# Fitting a minibinder to a DegP-like protease

The site on this probable periplasmic DegP-like serine endoprotease posed a mixed chemical problem. Exposed phenylalanines and methionines lay among charged side chains and open stretches of backbone, so a binder had to cover greasy surface without stranding the polar groups beside it. The starting binder had 71 residues in three helices. Nothing was measured: all structures and effects on binding were computed.

Target sequence: MTTKRKANPFATAMLATTLAASGALALAPAAAFAVPAGGYGDLVEAVSPSVVFIEVTAKPMAAADRSGQQARPGTPSNDPFEEFMRRFGQPMPEGRQMPPQHGLGSGFIVSTDGLIVTNNHVVQDAAEVSVKLADGTRYDATVIGTDPMTDLALIKINADKPLQALTWGASATMRPGDEVVAVGNPFGLGGTVTSGIVSAMSRDINSGPFDDFIQTDAAINRGNSGGPLFNNAGEVIGVNTAIYSPDGGSVGIGFAVPSDMVQKVVADLADDGTIQRGWLGVQIKPMSDEIANVLGYETPRGAVIEAVTDGSPADKAGLQKDDIILTFNGTEITELRDLPRAVADTSPTTETSLTVLRKGKEVTLDLTVGDMSAQEA

Starting binder: MSRKEAYRYLRNKAFFREFYSEIAELFYQYVDGKISEEEFREKFREYAQRFMQSEEDFEEAWNELLPYANR

In silico complex, binder last:
Amino acid sequence: MTTKRKANPFATAMLATTLAASGALALAPAAAFAVPAGGYGDLVEAVSPSVVFIEVTAKPMAAADRSGQQARPGTPSNDPFEEFMRRFGQPMPEGRQMPPQHGLGSGFIVSTDGLIVTNNHVVQDAAEVSVKLADGTRYDATVIGTDPMTDLALIKINADKPLQALTWGASATMRPGDEVVAVGNPFGLGGTVTSGIVSAMSRDINSGPFDDFIQTDAAINRGNSGGPLFNNAGEVIGVNTAIYSPDGGSVGIGFAVPSDMVQKVVADLADDGTIQRGWLGVQIKPMSDEIANVLGYETPRGAVIEAVTDGSPADKAGLQKDDIILTFNGTEITELRDLPRAVADTSPTTETSLTVLRKGKEVTLDLTVGDMSAQEA
Amino acid sequence: MSRKEAYRYLRNKAFFREFYSEIAELFYQYVDGKISEEEFREKFREYAQRFMQSEEDFEEAWNELLPYANR
Repeated sequence: MTTKRKANPFATAMLATTLAASGALALAPAAAFAVPAGGYGDLVEAVSPSVVFIEVTAKPMAAADRSGQQARPGTPSNDPFEEFMRRFGQPMPEGRQMPPQHGLGSGFIVSTDGLIVTNNHVVQDAAEVSVKLADGTRYDATVIGTDPMTDLALIKINADKPLQALTWGASATMRPGDEVVAVGNPFGLGGTVTSGIVSAMSRDINSGPFDDFIQTDAAINRGNSGGPLFNNAGEVIGVNTAIYSPDGGSVGIGFAVPSDMVQKVVADLADDGTIQRGWLGVQIKPMSDEIANVLGYETPRGAVIEAVTDGSPADKAGLQKDDIILTFNGTEITELRDLPRAVADTSPTTETSLTVLRKGKEVTLDLTVGDMSAQEA
Repeated sequence: MSRKEAYRYLRNKAFFREFYSEIAELFYQYVDGKISEEEFREKFREYAQRFMQSEEDFEEAWNELLPYANR
């Protein structure tokens, strides 16, 4: 008879109960949705070692020139395309005497071995990237990868000391009215802080395939852009991204890339330095109430094809105008935005299928997912 | 700024940065008289349709860009 003590059923139950009780206390954090006692001072102090200043030695944002010649750095641009890009994508604030470097911003540490998240626009076209920690220590950084669609970038430093990584929160749990804190490090001297609430979540406006952004009334500006947006527990629920009016002023609306999306992007960039998104080559519209009634649906569903791009994956698969896409790659398409999201989440070259309703009959079509990236693959 | 306008700003920012080189090339081909406005618009659409799922969004982005090329 073996006298080996198995995992004691009571000890296992007590350990499981202890972990479950601890997990339940963490999962029921009424304080996570309330302003911490004594304000945000303790939160900011706790996270500041992980919020960094990013400075770049940059070429001007005119990398694509008309003649294959690079634009001369350091001269004022009279180039009308550069002026368009400044006014729209990254306007220069009027009245600030900025160095020729155009990538000043904030970021934050996400791994103890030196992975740092920031905005793409901070590091795009940088010749050199430098990171300054809250303690004044400076490191050269390398760009691991960028994602212009989410305005995210992943960079790496090799620190000679342990780094403090921030903890991810679940952005999917955030609701309008939940309190948030935006932190930046615009000068390498410690955090600048703004606070507010979630004003809206992406699904409130049904605005397209990249509509997952968090809207906040916390002031998001150049100083905290690329930095973290926190819940009251000090967990990162977003990455701040500044919006400017065409004249360079703040517009009073802040956005953040939700942490659930950021974690996916960071994982892909950390893996091979790129993120690849699928593409079909369709223009789509919602099903009308009239068509839903004719088809016997209680509510509109699917994605109605308005146009198919010649030579696209959709064209090659035999998709036609007025087809109603019902499923893609095993995912049911119930709302219009489900399709672009499911397609973008599918790797290029994936061979899969979709189902359409065509003239009242269900048709299954095979296709090879294309690449959303520039130029025909 | 309305919420819809702010979202359009973010999408257009992502689009124009993703295709910076390609759009700059088309822009200056048009400015230099190598392509017509119609050809510029249709080639611009080939890039824009990867981000913009509606004609309204395409028209908004196009009408922001074109005046700079016509200065």

## 1. Position 13

Glutamine in place of Lys13, in the binder's first helix, was predicted to stabilize the complex. Lysine had rested against target Phe88 and formed a salt bridge with Asp151. Glutamine instead lay against target Ile243 and Tyr244 and hydrogen-bonded to the backbone of Ala242 and Tyr244. A neutral amide is cheaper to bury than a charge, which may explain the gain. This variant became the working design.

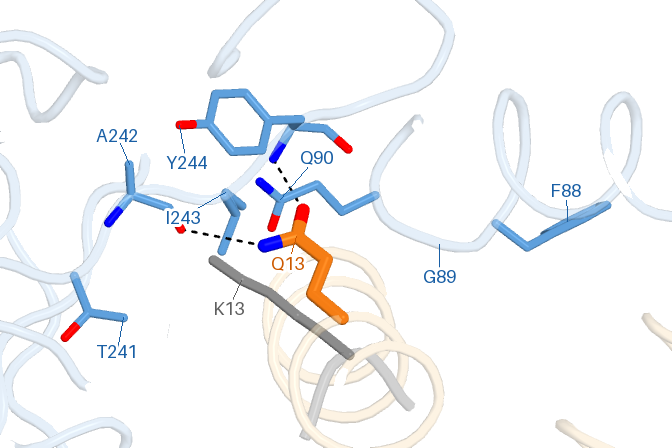
Lys13 to glutamine near target Phe88, Ala242 and Tyr244, with the old side chain gray, the new orange and the target blue. Only one of the repeated predictions is pictured each time, with dashes for its possible hydrogen bonds; the text counts only contacts that most of the models share.

## 2. Positions 50, 52 and 53

Glutamate in place of Arg50 in the second helix, with glycine for Met52 and phenylalanine for Gln53 in the following loop, sent computed binding sharply down. The original residues had hydrogen-bonded with target Met372, Gln283 and Ile284. Charge reversal or a floppier loop might have disrupted this network, but the variant could not be placed reliably.

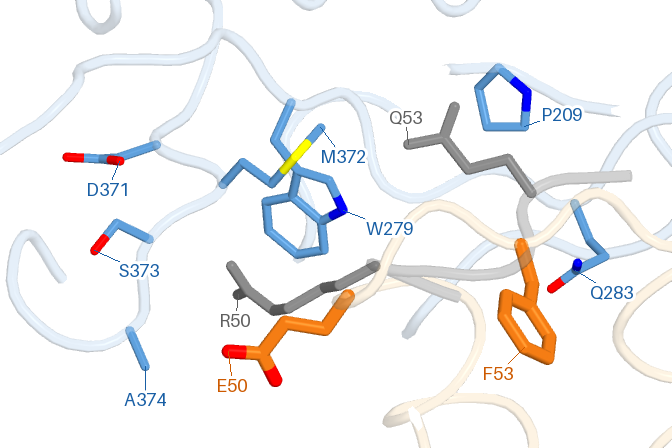
Glu50 and Phe53 overlaid on the earlier pose, near target Trp279, Gln283 and Met372.

## 3. Position 20

With arginine in place of Tyr20, in the first helix, computed binding went down. Arginine kept contact with target Met85 and turned a hydrogen bond to Glu82 into a salt bridge, but lost Met61, Phe81 and Met92. The charge pair apparently did not repay the lost hydrophobic contact.

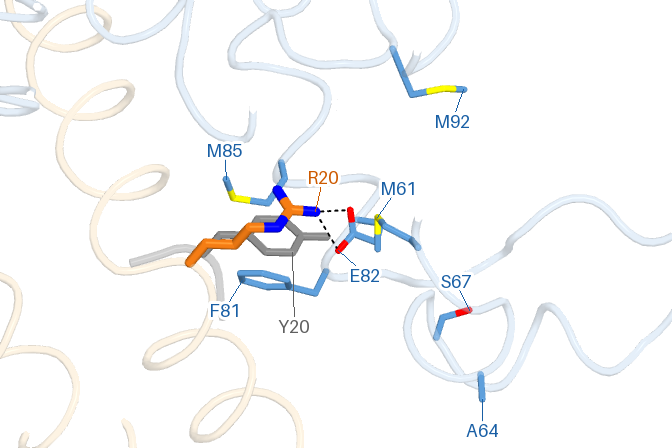
Tyr20 to arginine, with target Phe81, Glu82 and Met85.

## 4. Positions 1, 7 and 58

Glutamine in place of Met1, phenylalanine for Tyr7 and leucine for Phe58 were together predicted to destabilize the complex. The binder's N-terminus let go of target Val251, and the ring at position 7 moved from target Ser207 and Asp211 toward Ile205 and Phe255. Position 58, in the third helix, remained peripheral. No single mutation could be blamed.

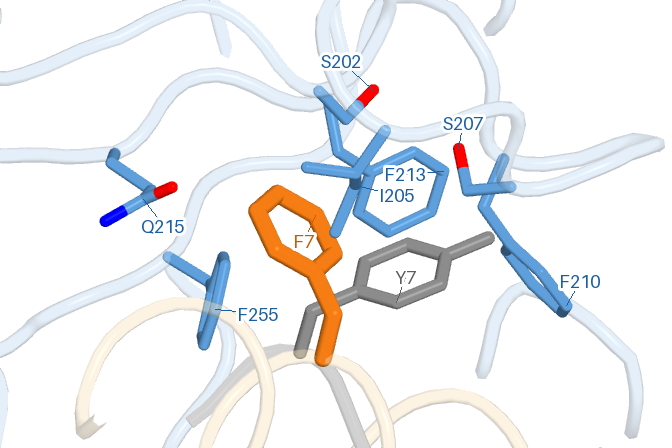
Tyr7 to phenylalanine, with target Ile205, Ser207 and Phe255.

## 5. Positions 3 and 14

Computed binding went up with glutamine in place of Arg3 and leucine in place of Ala14, both in the first helix. Gln3 stayed against target Gln215, added a main-chain hydrogen bond to it, and also bonded to the backbone of Ser199. Leu14 reached target Asp151, whereas alanine had only grazed Pro148. Either the hydrogen bonds or the fuller packing could have helped, and both mutations entered the working design.

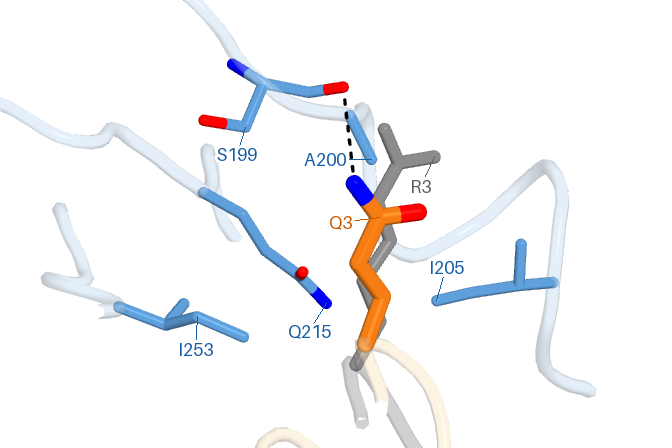
Arg3 to glutamine, with target Ser199, Ala200 and Gln215.

## 6. Positions 3 and 53

Tyrosine in place of Gln3, with phenylalanine for Gln53, lowered computed binding. Tyrosine spread across target Ile205, Phe255 and their neighbors, but position 53 lost its backbone pairing with target Ile284 and its contact with Pro340. The binder also shifted, so the new packing may have come at the expense of fit elsewhere.

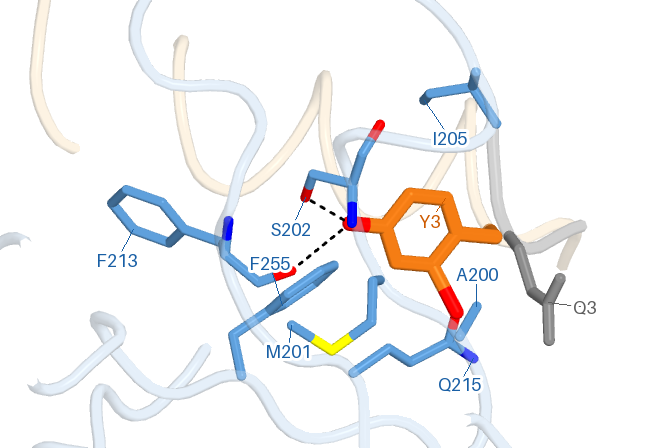
Gln3 to tyrosine, with target Ile205, Gln215 and Phe255.

## 7. Positions 9 and 21

Arginine in place of Tyr9 and proline in place of Ser21, both in the first helix, left computed binding about level. Arginine lost target Arg87 and Phe88 but preserved the Ile243 contact and the hydrogen bond to Tyr244's backbone. Proline, though usually awkward in a helix, gained contact with target Arg66. Neither mutation was kept from this variant.

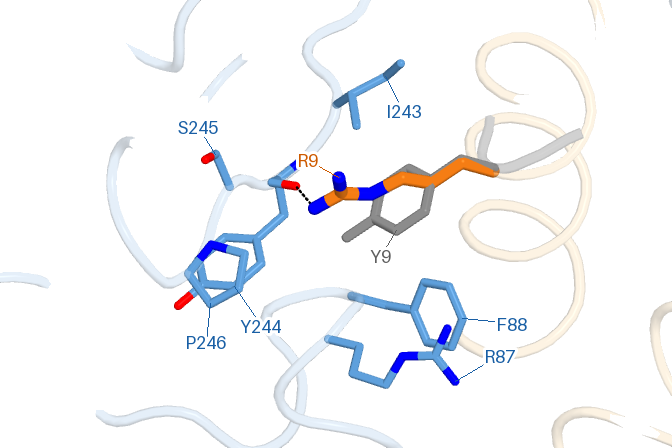
Tyr9 to arginine, with target Phe88, Ile243 and Tyr244.

## 8. Position 27

Leucine in place of Phe27, late in the first helix, was predicted to destabilize the complex severely. Leucine touched the same target residues, Pro80 and Phe81, although binder Tyr28 lost Phe81 and binder Gln13 lost its bond to Ala242. A flat ring may have seated the helix in a way that a branched side chain could not.

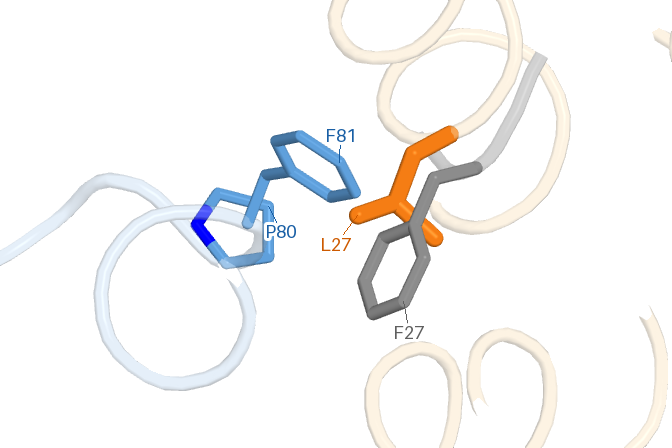
Phe27 to leucine, with target Pro80 and Phe81.

## 9. Position 17

Proline in place of Arg17 drove computed binding steeply down. Arginine had leaned on target His121, and no dependable arrangement emerged for the variant. Proline lacks a backbone amide hydrogen, so it probably distorted the first helix in the middle of its binding face.

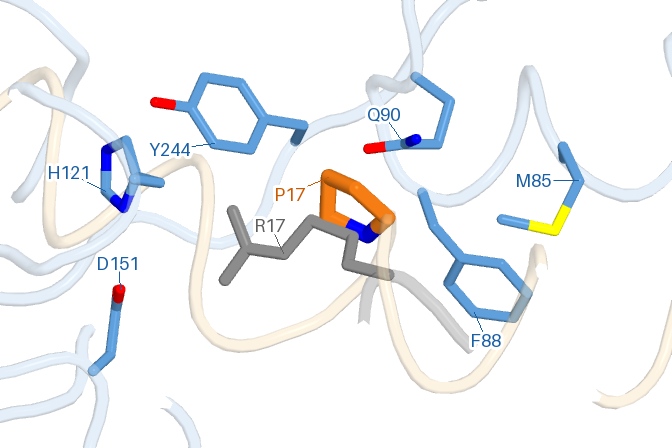
Arg17 to proline overlaid on the earlier pose, near target Phe88, His121 and Asp151.

## 10. Positions 20, 21 and 31

Lysine in place of Tyr20, proline for Ser21 and arginine for Val31 were predicted to stabilize the complex. Like tyrosine, lysine lay against target Phe81 and Met85, and it added a salt bridge to Glu82. Pro21 and Arg31 merely brushed target Arg66 and Pro80, respectively. Keeping Phe81 may have distinguished lysine from the earlier arginine, though its contribution was not isolated. All three joined the working design.

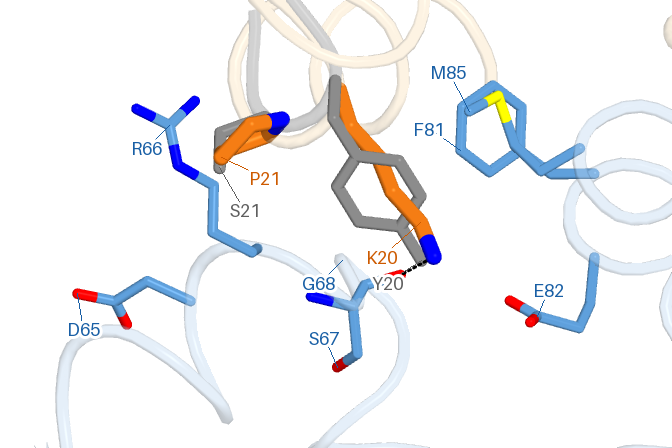
Tyr20 to lysine and Ser21 to proline, with target Arg66, Phe81, Glu82 and Met85.

## 11. Positions 20, 55 and 64

With glutamate in place of Lys20, valine for Glu55 and asparagine for Glu64, computed binding fell heavily. Lys20 had paired with target Glu82, while in the third helix Glu64 had paired with target Arg87 and Glu55 had bonded to Ile284's backbone. Losing the salt bridges and placing an acid beside Glu82 were plausible causes, but the modelled geometry was too uncertain to tell.

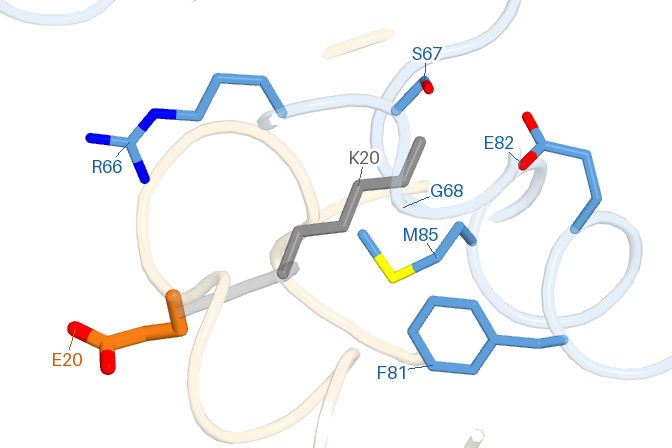
Lys20 to glutamate overlaid on the earlier pose, near target Phe81 and Glu82.

## 12. Positions 3, 7 and 16

Lysine in place of Gln3, alanine for Tyr7 and histidine for Phe16 were predicted to destabilize the complex greatly. Lysine gained contact with target Ser199 and Ala200, while alanine retained only Phe255. Histidine occupied phenylalanine's place among target Phe84, Met85 and Phe88. Its polar ring may have suited that greasy cluster poorly, although the three effects could not be separated.

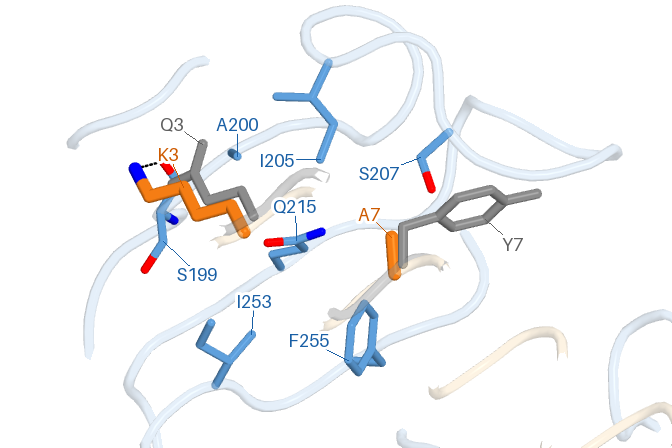
Gln3 to lysine and Tyr7 to alanine, with target Ser199, Gln215 and Phe255.

## 13. Positions 9 and 12

Computed binding hardly moved with arginine in place of Tyr9 and phenylalanine in place of Asn12. Arginine preserved the hydrogen bonds to the backbone of target Arg87 and Tyr244, but approached Arg87's positive charge. Phenylalanine simply touched target Phe88, as asparagine had. The working design stayed unchanged.

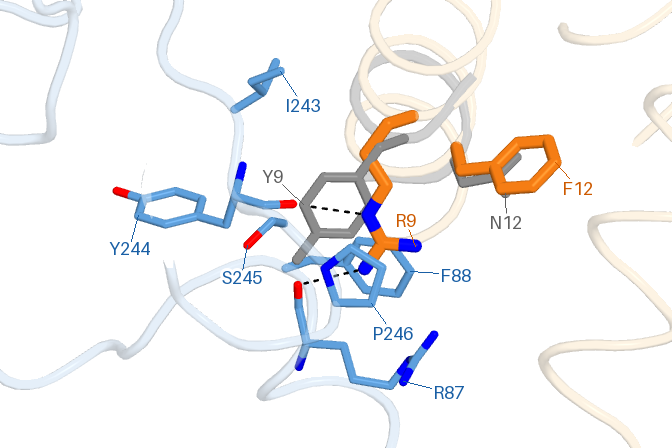
Tyr9 to arginine and Asn12 to phenylalanine, with target Arg87, Phe88 and Tyr244.

## 14. Positions 12 and 20

Isoleucine in place of Asn12, with glutamine for Lys20, brought computed binding down. Isoleucine still met target Phe88, and glutamine still covered Phe81 and Met85, but the salt bridge to Glu82 disappeared. That loss seemed the likelier cause, though isoleucine was not tried alone.

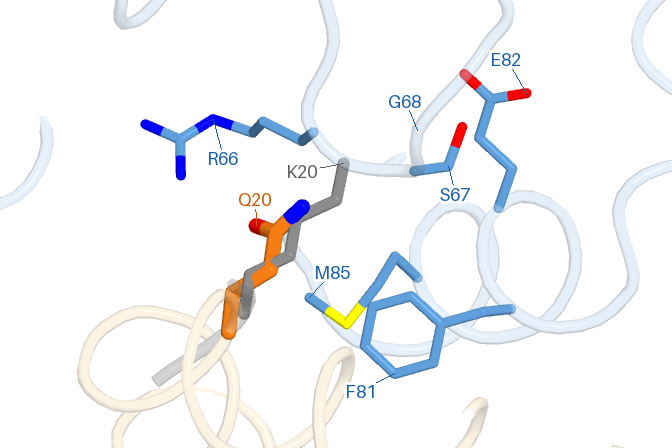
Lys20 to glutamine, with target Phe81, Glu82 and Met85.

## 15. Position 7

Valine in place of Tyr7 made no appreciable difference to computed binding and was not adopted. Valine kept target Phe255 while giving up Ser207, Gly208 and the hydrogen bond to Asp211. Those loop contacts therefore appeared dispensable.

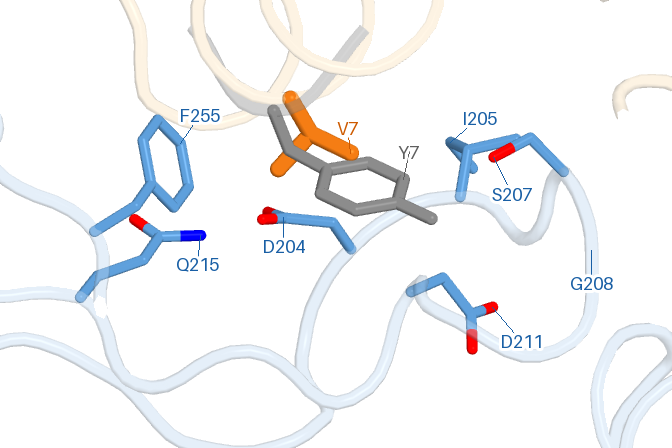
Tyr7 to valine, with target Ser207, Asp211 and Phe255.

## 16. Positions 13, 19 and 27

Tryptophan in place of Gln13, glutamine for Phe19 and tyrosine for Phe27 were predicted to destabilize the complex strongly. Tryptophan forfeited the hydrogen bonds to target Ala242 and Tyr244, and position 19 stayed marginal. Tyrosine traded target Pro80 for a hydrogen bond to Asp79, while binder Lys20 lost both Phe81 and Glu82. Added bulk at position 13 or 27 may have unseated the helix.

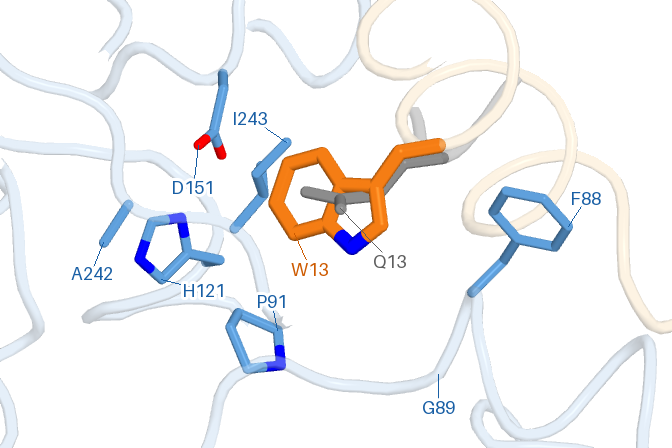
Gln13 to tryptophan, with target Phe88, Pro91, Ala242 and Ile243.

## What the predictions favored

Variant 10 was the best overall, with computed binding far above that of the start. It carried Gln3, Gln13, Leu14, Lys20, Pro21 and Arg31.

Final binder: MSQKEAYRYLRNQLFFREFKPEIAELFYQYRDGKISEEEFREKFREYAQRFMQSEEDFEEAWNELLPYANR

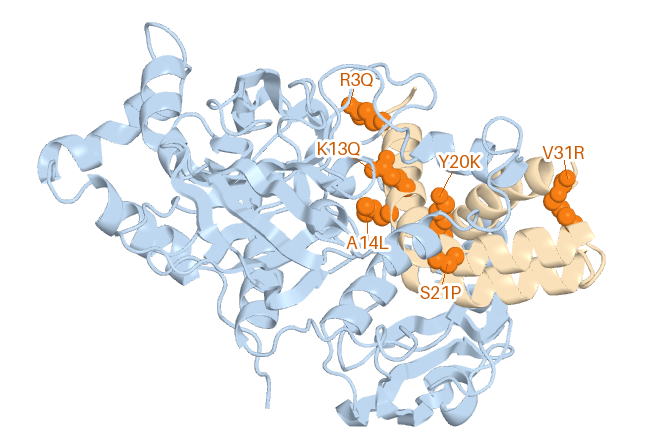
The final complex, with the target pale blue, the binder pale orange and the side chains changed from the start as orange spheres.

The first helix carried most of the modelled interface. The predictions favored phenylalanine at binder position 27, against target Pro80 and Phe81, and probably at 16, against Phe84, Met85 and Phe88. They favored glutamine at 13, where an amide could satisfy target backbone, and Gln3 and Leu14 as a pair. At 20, lysine appeared best suited, covering target Phe81 with its carbon chain while pairing with Glu82. Binder positions 7, 9 and 12 tolerated some substitutions.

The predictions argued against proline at binder position 17 and leucine at 27. Less directly, because those mutations came in groups, they also discouraged a bulky ring at 13, an acid at 20, and phenylalanine at 53, where the binder's loop paired with the backbone of target Ile284.